# An antibody Fv against an SMP-30/gluconolaconase/LRE domain-containing protein

The site on this Cyanophyceae protein, an SMP-30/gluconolaconase/LRE domain-containing protein, poses a mixed chemical problem. Its strands expose aliphatic side chains beside charged ones, and its loops present glutamines and further charges. A binder has to cover the nonpolar surface while leaving the polar groups with partners or water.

Target sequence: MKVDTQGNVYSTGPGGVWIFSPEGKLIDKIAVPEVATNLAWGDQNNQTLYVTANTSVYRIRLQIPGLVSY

Starting Fv: VH: EVQLVESGGDLVKPGGSLKLSCAASRFPVSIFSMSWVRQTPDKRLEWVATILSDEDEIYYPDSVKGRFTISRDNAKNTLYLQMSSLRSEDTAMYYCARTFLRILEYWGQGTSVTVSS VL: DVVMTQTPLSLPVSLGDQASISCRSSQSLQFSKSIILLHWYLQKPGQSPKVLMYKASYRLSGVSDRFSGSGSGTDFTLKISRVEAEDLGVYFCSQSVDESYTFGAGTKLELK

A model of the two together, with the target as the first chain:
Amino acid sequence: MKVDTQGNVYSTGPGGVWIFSPEGKLIDKIAVPEVATNLAWGDQNNQTLYVTANTSVYRIRLQIPGLVSY
Amino acid sequence: EVQLVESGGDLVKPGGSLKLSCAASRFPVSIFSMSWVRQTPDKRLEWVATILSDEDEIYYPDSVKGRFTISRDNAKNTLYLQMSSLRSEDTAMYYCARTFLRILEYWGQGTSVTVSS
Amino acid sequence: DVVMTQTPLSLPVSLGDQASISCRSSQSLQFSKSIILLHWYLQKPGQSPKVLMYKASYRLSGVSDRFSGSGSGTDFTLKISRVEAEDLGVYFCSQSVDESYTFGAGTKLELK
Repeated sequence: MKVDTQGNVYSTGPGGVWIFSPEGKLIDKIAVPEVATNLAWGDQNNQTLYVTANTSVYRIRLQIPGLVSY
Repeated sequence: EVQLVESGGDLVKPGGSLKLSCAASRFPVSIFSMSWVRQTPDKRLEWVATILSDEDEIYYPDSVKGRFTISRDNAKNTLYLQMSSLRSEDTAMYYCARTFLRILEYWGQGTSVTVSS
Repeated sequence: DVVMTQTPLSLPVSLGDQASISCRSSQSLQFSKSIILLHWYLQKPGQSPKVLMYKASYRLSGVSDRFSGSGSGTDFTLKISRVEAEDLGVYFCSQSVDESYTFGAGTKLELK
């Protein structure tokens, strides 16, 4: 599980990446077309979500950055 | 960069049908929730459809429910809006948008639909 | 549906002025304790709308810190500390709480 700058929690689960509010309420889902195994934030400003899957690594450009600094 | 390009807007008569397309670039259209939003001639914005990322859930406002159908073709990386029983109040610029965290994150340039006798 | 009311509808300014736009919703926009689903979009002349602010107070990356957003519950404000020519256009507030989206009527920021 990984977090963005707003404290939303990104977790691999059935059908893709599940995104929960800090309080655990489901807010969105990214539907990865393969079984997702792990995820990480990367690239400049942490605005790329990398999702590993069985045969691929997906790079997903977002306007909301991953976990901020420190 | 992420791009969305709408097409298929036209002049149609009341009661007619039209299918709009939105070609997505730099991301697979299947992985995000996608939406259609229209801007009427008075410049107001009105949401008209959303398809959630897994295609299990589709939402429409009452003003278009039963007349409009959102769909997507993952092989062509394209979002669609099938419109039927068109009315003069459906006249608008139609935008597609990528939805993320319930935000209309990226918008296309729009395609113009005019419904007039 | 959630009704969004913006004031003013037209906001004439001089460059360098401060500007303030109000948005009020008919229902609370609180999605959870930490999440307010109130967003601001800017439509510059001849362009499509673009997201400017999200969750009431958060700027998108690359948006000037001259923009600030505030509010909770049903009352929200967007402020611009010093208006520049690139800020001109129509500002829309929007909610996305109940699997639906509704927008304010827009506020046109324009030169006097």

Residues are numbered sequentially along each chain, not by an antibody scheme. All structures and binding effects described here are computed, and none is measured.

## The light-chain framework and CDR-L2

Trial 1 combines light-chain Y54R and Y58N, and predicted affinity increases. Both tyrosines lie against target Q6, and Y54 also meets target I64. Afterwards, R54 keeps only the I64 contact, while N58 stays against Q6. Some contacts elsewhere disappear, so the gain has no obvious structural source and cannot yet be assigned to either substitution. Both are carried forward.

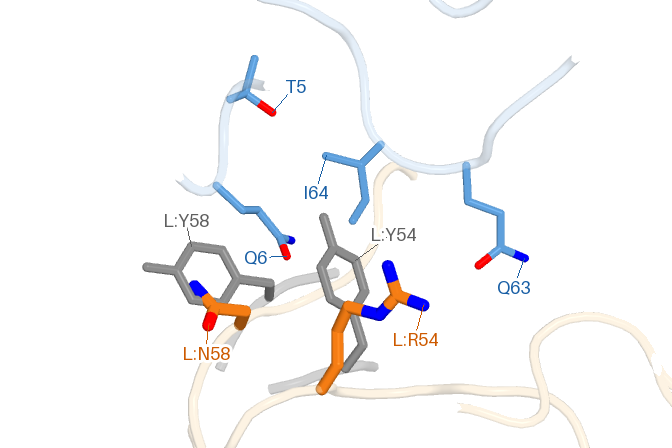
Light-chain Y54R and Y58N with target T5, Q6, Q63 and I64; in the close-ups, old side chains are gray, new ones orange and target residues blue. Only one of the repeated predictions is pictured each time, with dashes for its possible hydrogen bonds; the text goes by what most predictions agree on, which may be fewer bonds.

## CDR-H1

In trial 2, heavy-chain S33Y is predicted to be harmless but brings no gain. The serine only grazes target D28, whereas the tyrosine rests against D28 and K29. New polar contacts form elsewhere, but heavy-chain I31 and F32 lose target I30, and heavy-chain S53 loses its backbone partner at target K29. These changes may cancel, and serine stays.

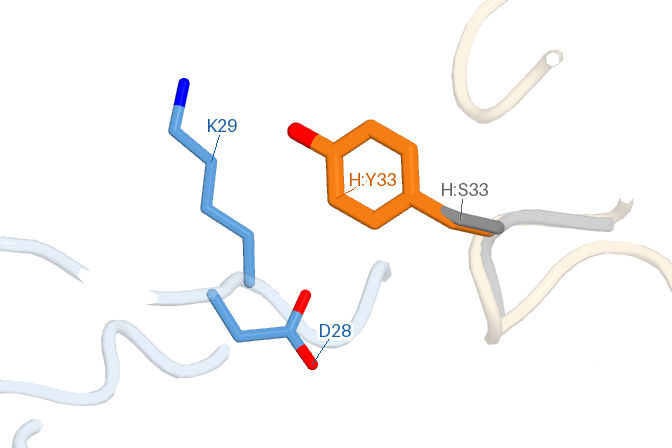
Heavy-chain S33Y with target D28 and K29.

Heavy-chain F32W, in trial 3, ranks about level with the best design so far. Both rings contact target I30, I60 and L62, so the larger indole appears to fit without covering anything new. It is not adopted.

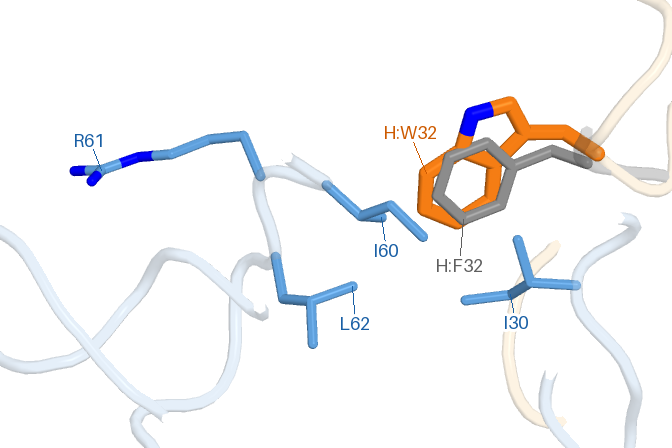
Heavy-chain F32W with target I30, I60, R61 and L62.

## CDR-H3 and its surroundings

Trial 4 introduces heavy-chain I103V, which is predicted to be helpful. Neither side chain makes lasting contact with the target, so the contacts do not explain the gain. Valine is carried forward.

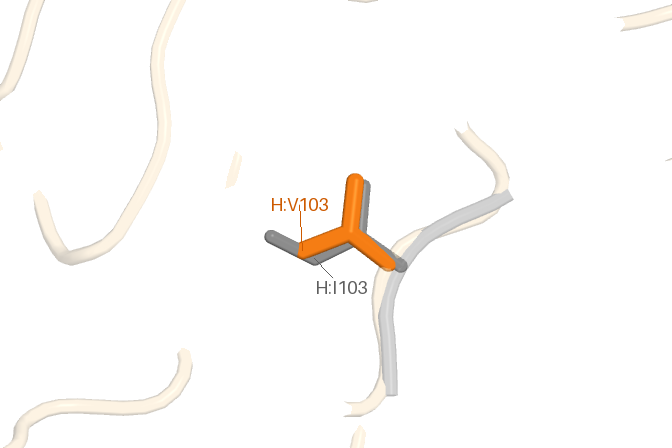
Heavy-chain I103V, with no target residue near enough to be drawn.

With heavy-chain E105D in trial 5, the design is predicted to bind more weakly. Aspartate, like glutamate, lies against target Q63 and hydrogen-bonds to it through the binder's backbone. The charge is also unchanged, which suggests that side-chain length matters in a way the contacts do not show. Glutamate stays.

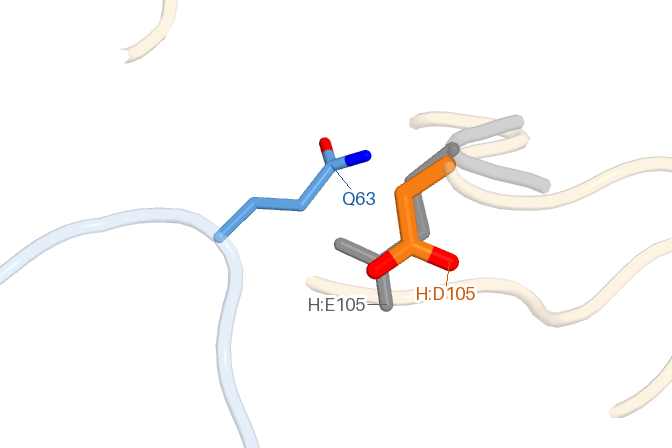
Heavy-chain E105D with target Q63.

Trial 6, heavy-chain R102V, ranks worse. The arginine only brushes target I27 and D28, and the valine only D28. The more notable change is in the light chain, where F31 loses its contacts with target K25 and I27. Arginine may therefore help position the neighboring loop, and it is retained.

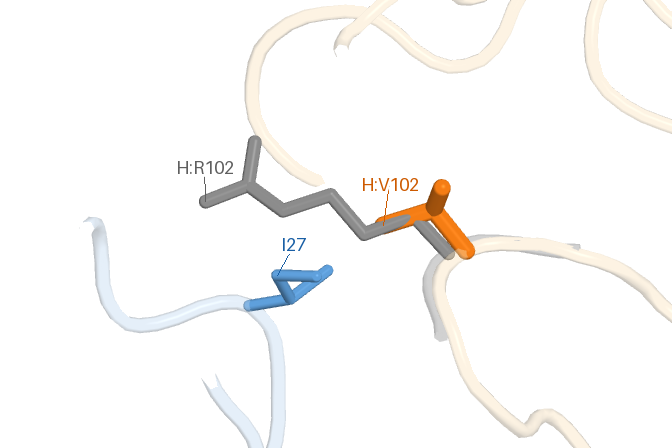
Heavy-chain R102V with target I27.

Trial 7 pairs heavy-chain E105D with light-chain L60A, and predicted affinity decreases. D105 still touches target Q63 but lacks the backbone hydrogen bond, while A60 gives up leucine's marginal contact with target Q6 and Q63. Because E105D is unfavorable alone, the effect of L60A remains uncertain. Neither is kept.

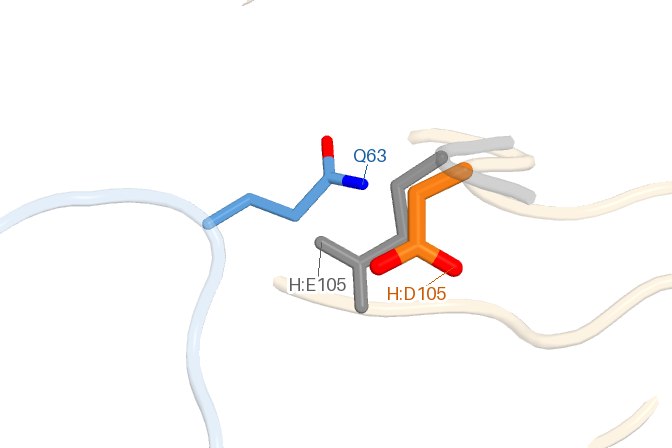
Heavy-chain E105D with target Q63.

## CDR-H1 and the CDR-L2 region

In trial 8, heavy-chain F32L makes the design more likely to bind, by the model. Leucine keeps the contacts with target I30 and I60 and gives up L62. Meanwhile, light-chain S32 meets target K25 and light-chain L60 settles against target Q63. A smaller hydrophobic side chain may let the whole Fv seat better. This becomes the best design so far.

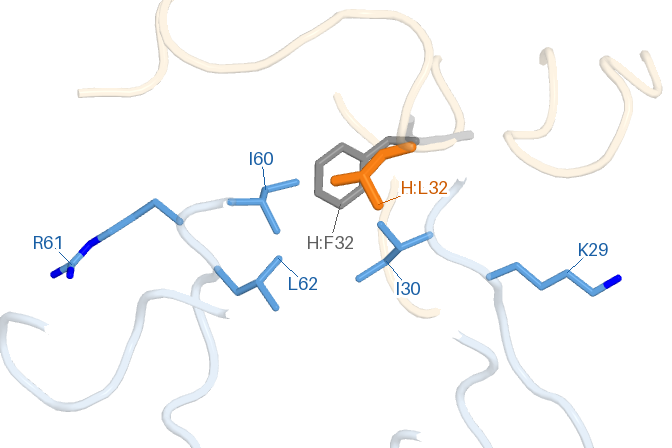
Heavy-chain F32L with target K29, I30, I60, R61 and L62.

The reversion light-chain R54Y, in trial 9, ranks far worse. By this stage, R54 hydrogen-bonds to target Q63 as well as touching I64. Tyrosine contacts Q6 and I64 but loses that bond, and the salt bridge between heavy-chain D54 and target K29 also disappears. Added hydrophobic contacts elsewhere do not compensate. This trial isolates the value of arginine, whose long, hydrogen-bonding side chain plausibly suits a glutamine beside an isoleucine. R54 stays.

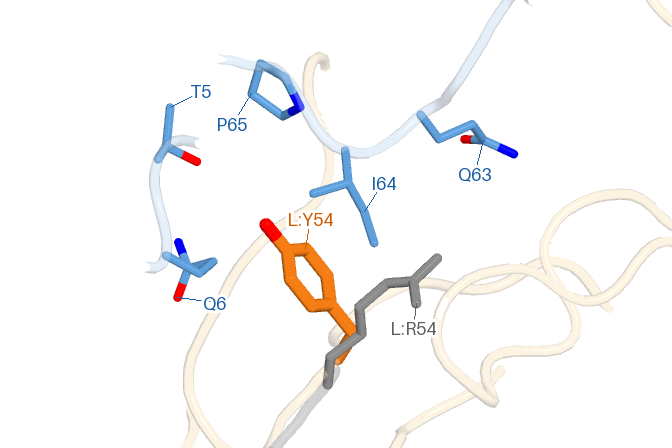
Light-chain R54Y with target T5, Q6, Q63, I64 and P65.

Trial 10 tests light-chain R59D, and predicted affinity is essentially unchanged. Arginine only skims target Q6, while the aspartate hydrogen-bonds to it through the binder's backbone. Tolerance of a charge reversal suggests that this side chain contributes little. The substitution is not adopted.

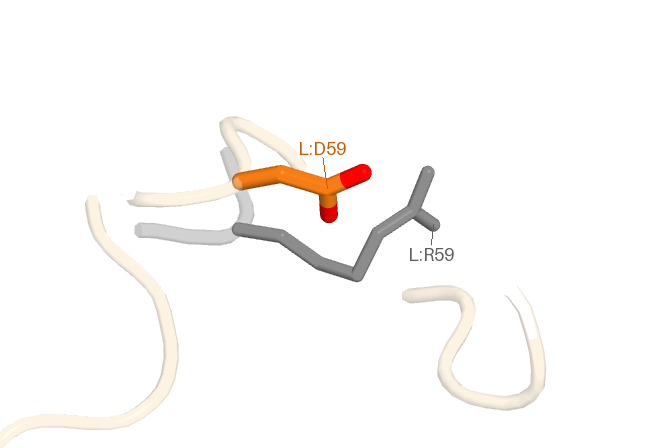
Light-chain R59D, with no target residue near enough to be drawn.

## CDR-H3 and CDR-L1

Trial 11 combines heavy-chain F100L with light-chain S32K, and the design is predicted to bind much more weakly. F100 sits against target Y10, I19, I30 and L62, whereas leucine misses Y10 and scarcely reaches the others. K32 touches target E23 but loses serine's hydrogen bond to it, and light-chain F31 loses target K25 and I27. Either poorer hydrophobic filling or a disturbed CDR-L1 could be responsible, and neither substitution is kept.

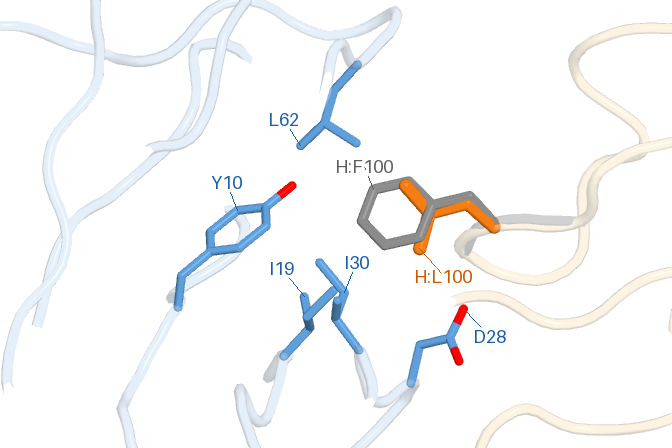
Heavy-chain F100L with target Y10, I19, D28, I30 and L62.

Heavy-chain R98S, in trial 12, is predicted to be very harmful. Arginine hydrogen-bonds to the backbone of target R61, while serine makes no lasting target contact. Heavy-chain L32 also loses target I30, and light-chain R54 loses its bond to target Q63. Arginine probably supplies both reach and support for nearby contacts, and it stays.

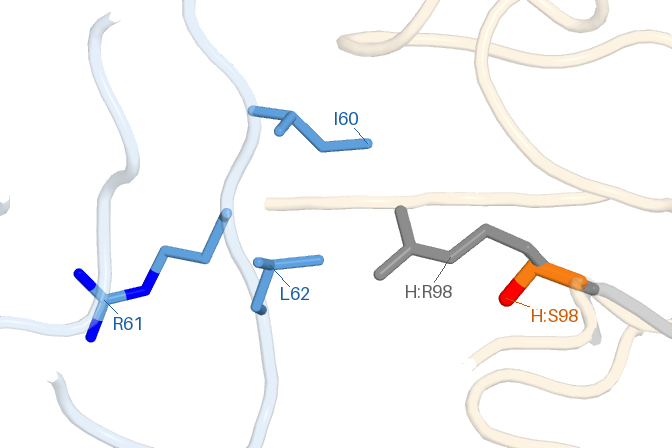
Heavy-chain R98S with target I60, R61 and L62.

## Heavy-chain position 32 and light-chain position 58

With heavy-chain L32Y and light-chain N58Y together, trial 13 ranks far worse. Y32 keeps target I60 and hydrogen-bonds to the backbone of R61, but loses I30. Y58 contacts target Q6, as asparagine does. Tryptophan's earlier tolerance at position 32 argues against bulk alone. A hydroxyl beside this nonpolar patch may be costly, although the trial cannot separate the substitutions. Both are discarded.

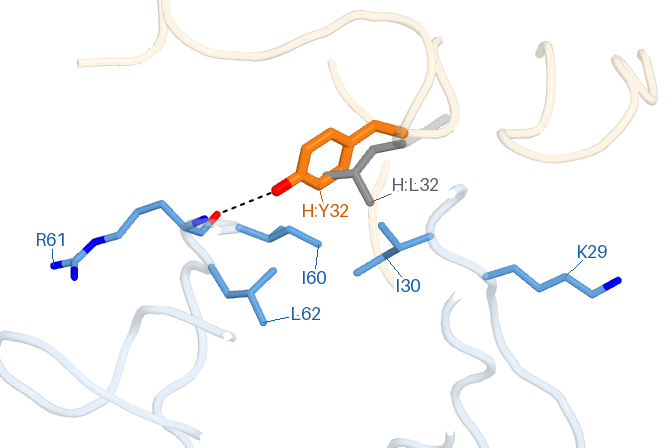
Heavy-chain L32Y with target K29, I30, I60, R61 and L62.

Trial 14, light-chain N58F, leaves the design about as likely to bind, by the model. Phenylalanine meets target Q6 just as asparagine does. Tolerance of a ring here points toward L32Y as the liability in trial 13, though N58Y is never tested alone. Asparagine stays.

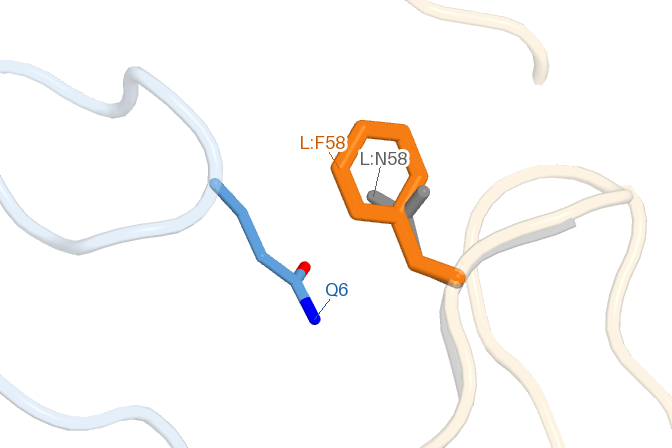
Light-chain N58F with target Q6.

In trial 15, heavy-chain L32E sharply decreases predicted affinity. Leucine nestles against target I30 and I60, whereas glutamate makes only glancing contact with these and L62. A carboxylate probably gains too little from aliphatic neighbors to repay its loss of water. Leucine is retained.

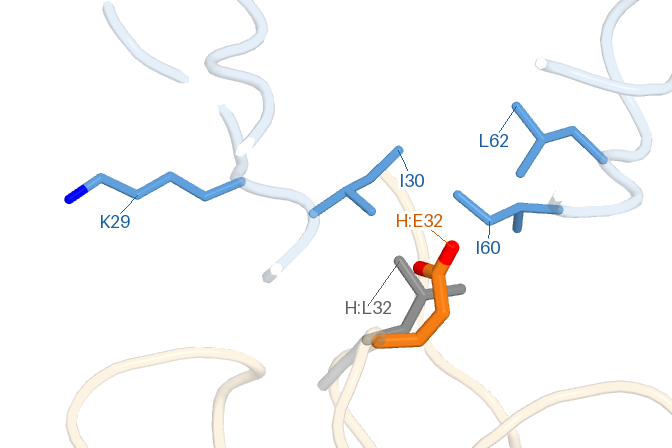
Heavy-chain L32E with target K29, I30, I60 and L62.

## The complete interface

The best design overall is that of trial 8, carrying heavy-chain F32L and I103V with light-chain Y54R and Y58N. It ranks far better than the start, and its interface is predicted with confidence.

Final Fv: VH: EVQLVESGGDLVKPGGSLKLSCAASRFPVSILSMSWVRQTPDKRLEWVATILSDEDEIYYPDSVKGRFTISRDNAKNTLYLQMSSLRSEDTAMYYCARTFLRVLEYWGQGTSVTVSS VL: DVVMTQTPLSLPVSLGDQASISCRSSQSLQFSKSIILLHWYLQKPGQSPKVLMRKASNRLSGVSDRFSGSGSGTDFTLKISRVEAEDLGVYFCSQSVDESYTFGAGTKLELK

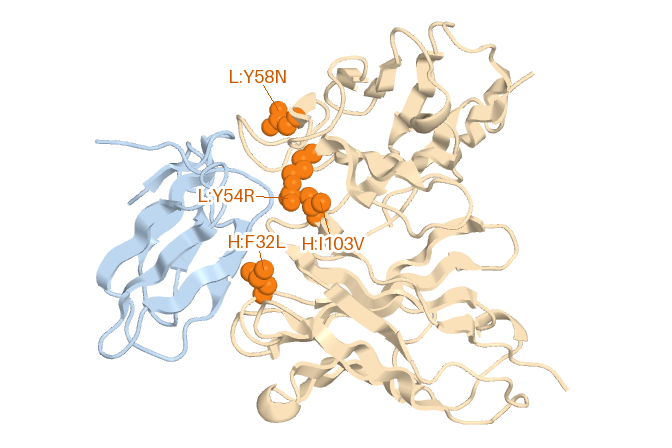
The final complex, with the target in pale blue, the binder in pale orange and side chains that differ from the start as orange spheres.

The predictions favor nonpolar side chains over the target's hydrophobic surface. Heavy-chain position 32 does best with leucine against target I30 and I60, while heavy-chain F100 covers target Y10, I19, I30 and L62. Around target R61 and Q63, they favor long polar side chains: heavy-chain R98 and E105, and light-chain R54. Heavy-chain R102 and V103 are also preferred, despite little or no direct contact. The modelled interface further includes heavy-chain D54 paired with target K29, and CDR-L1 hydrogen bonds to target E23 and K25.

Heavy-chain position 33 and light-chain positions 58 and 59 tolerate the single substitutions tried. The predictions disfavor glutamate and possibly tyrosine at heavy-chain 32, shorter side chains at heavy-chain 98, 102 and 105, tyrosine at light-chain 54, and the pairing of heavy-chain F100L with light-chain S32K.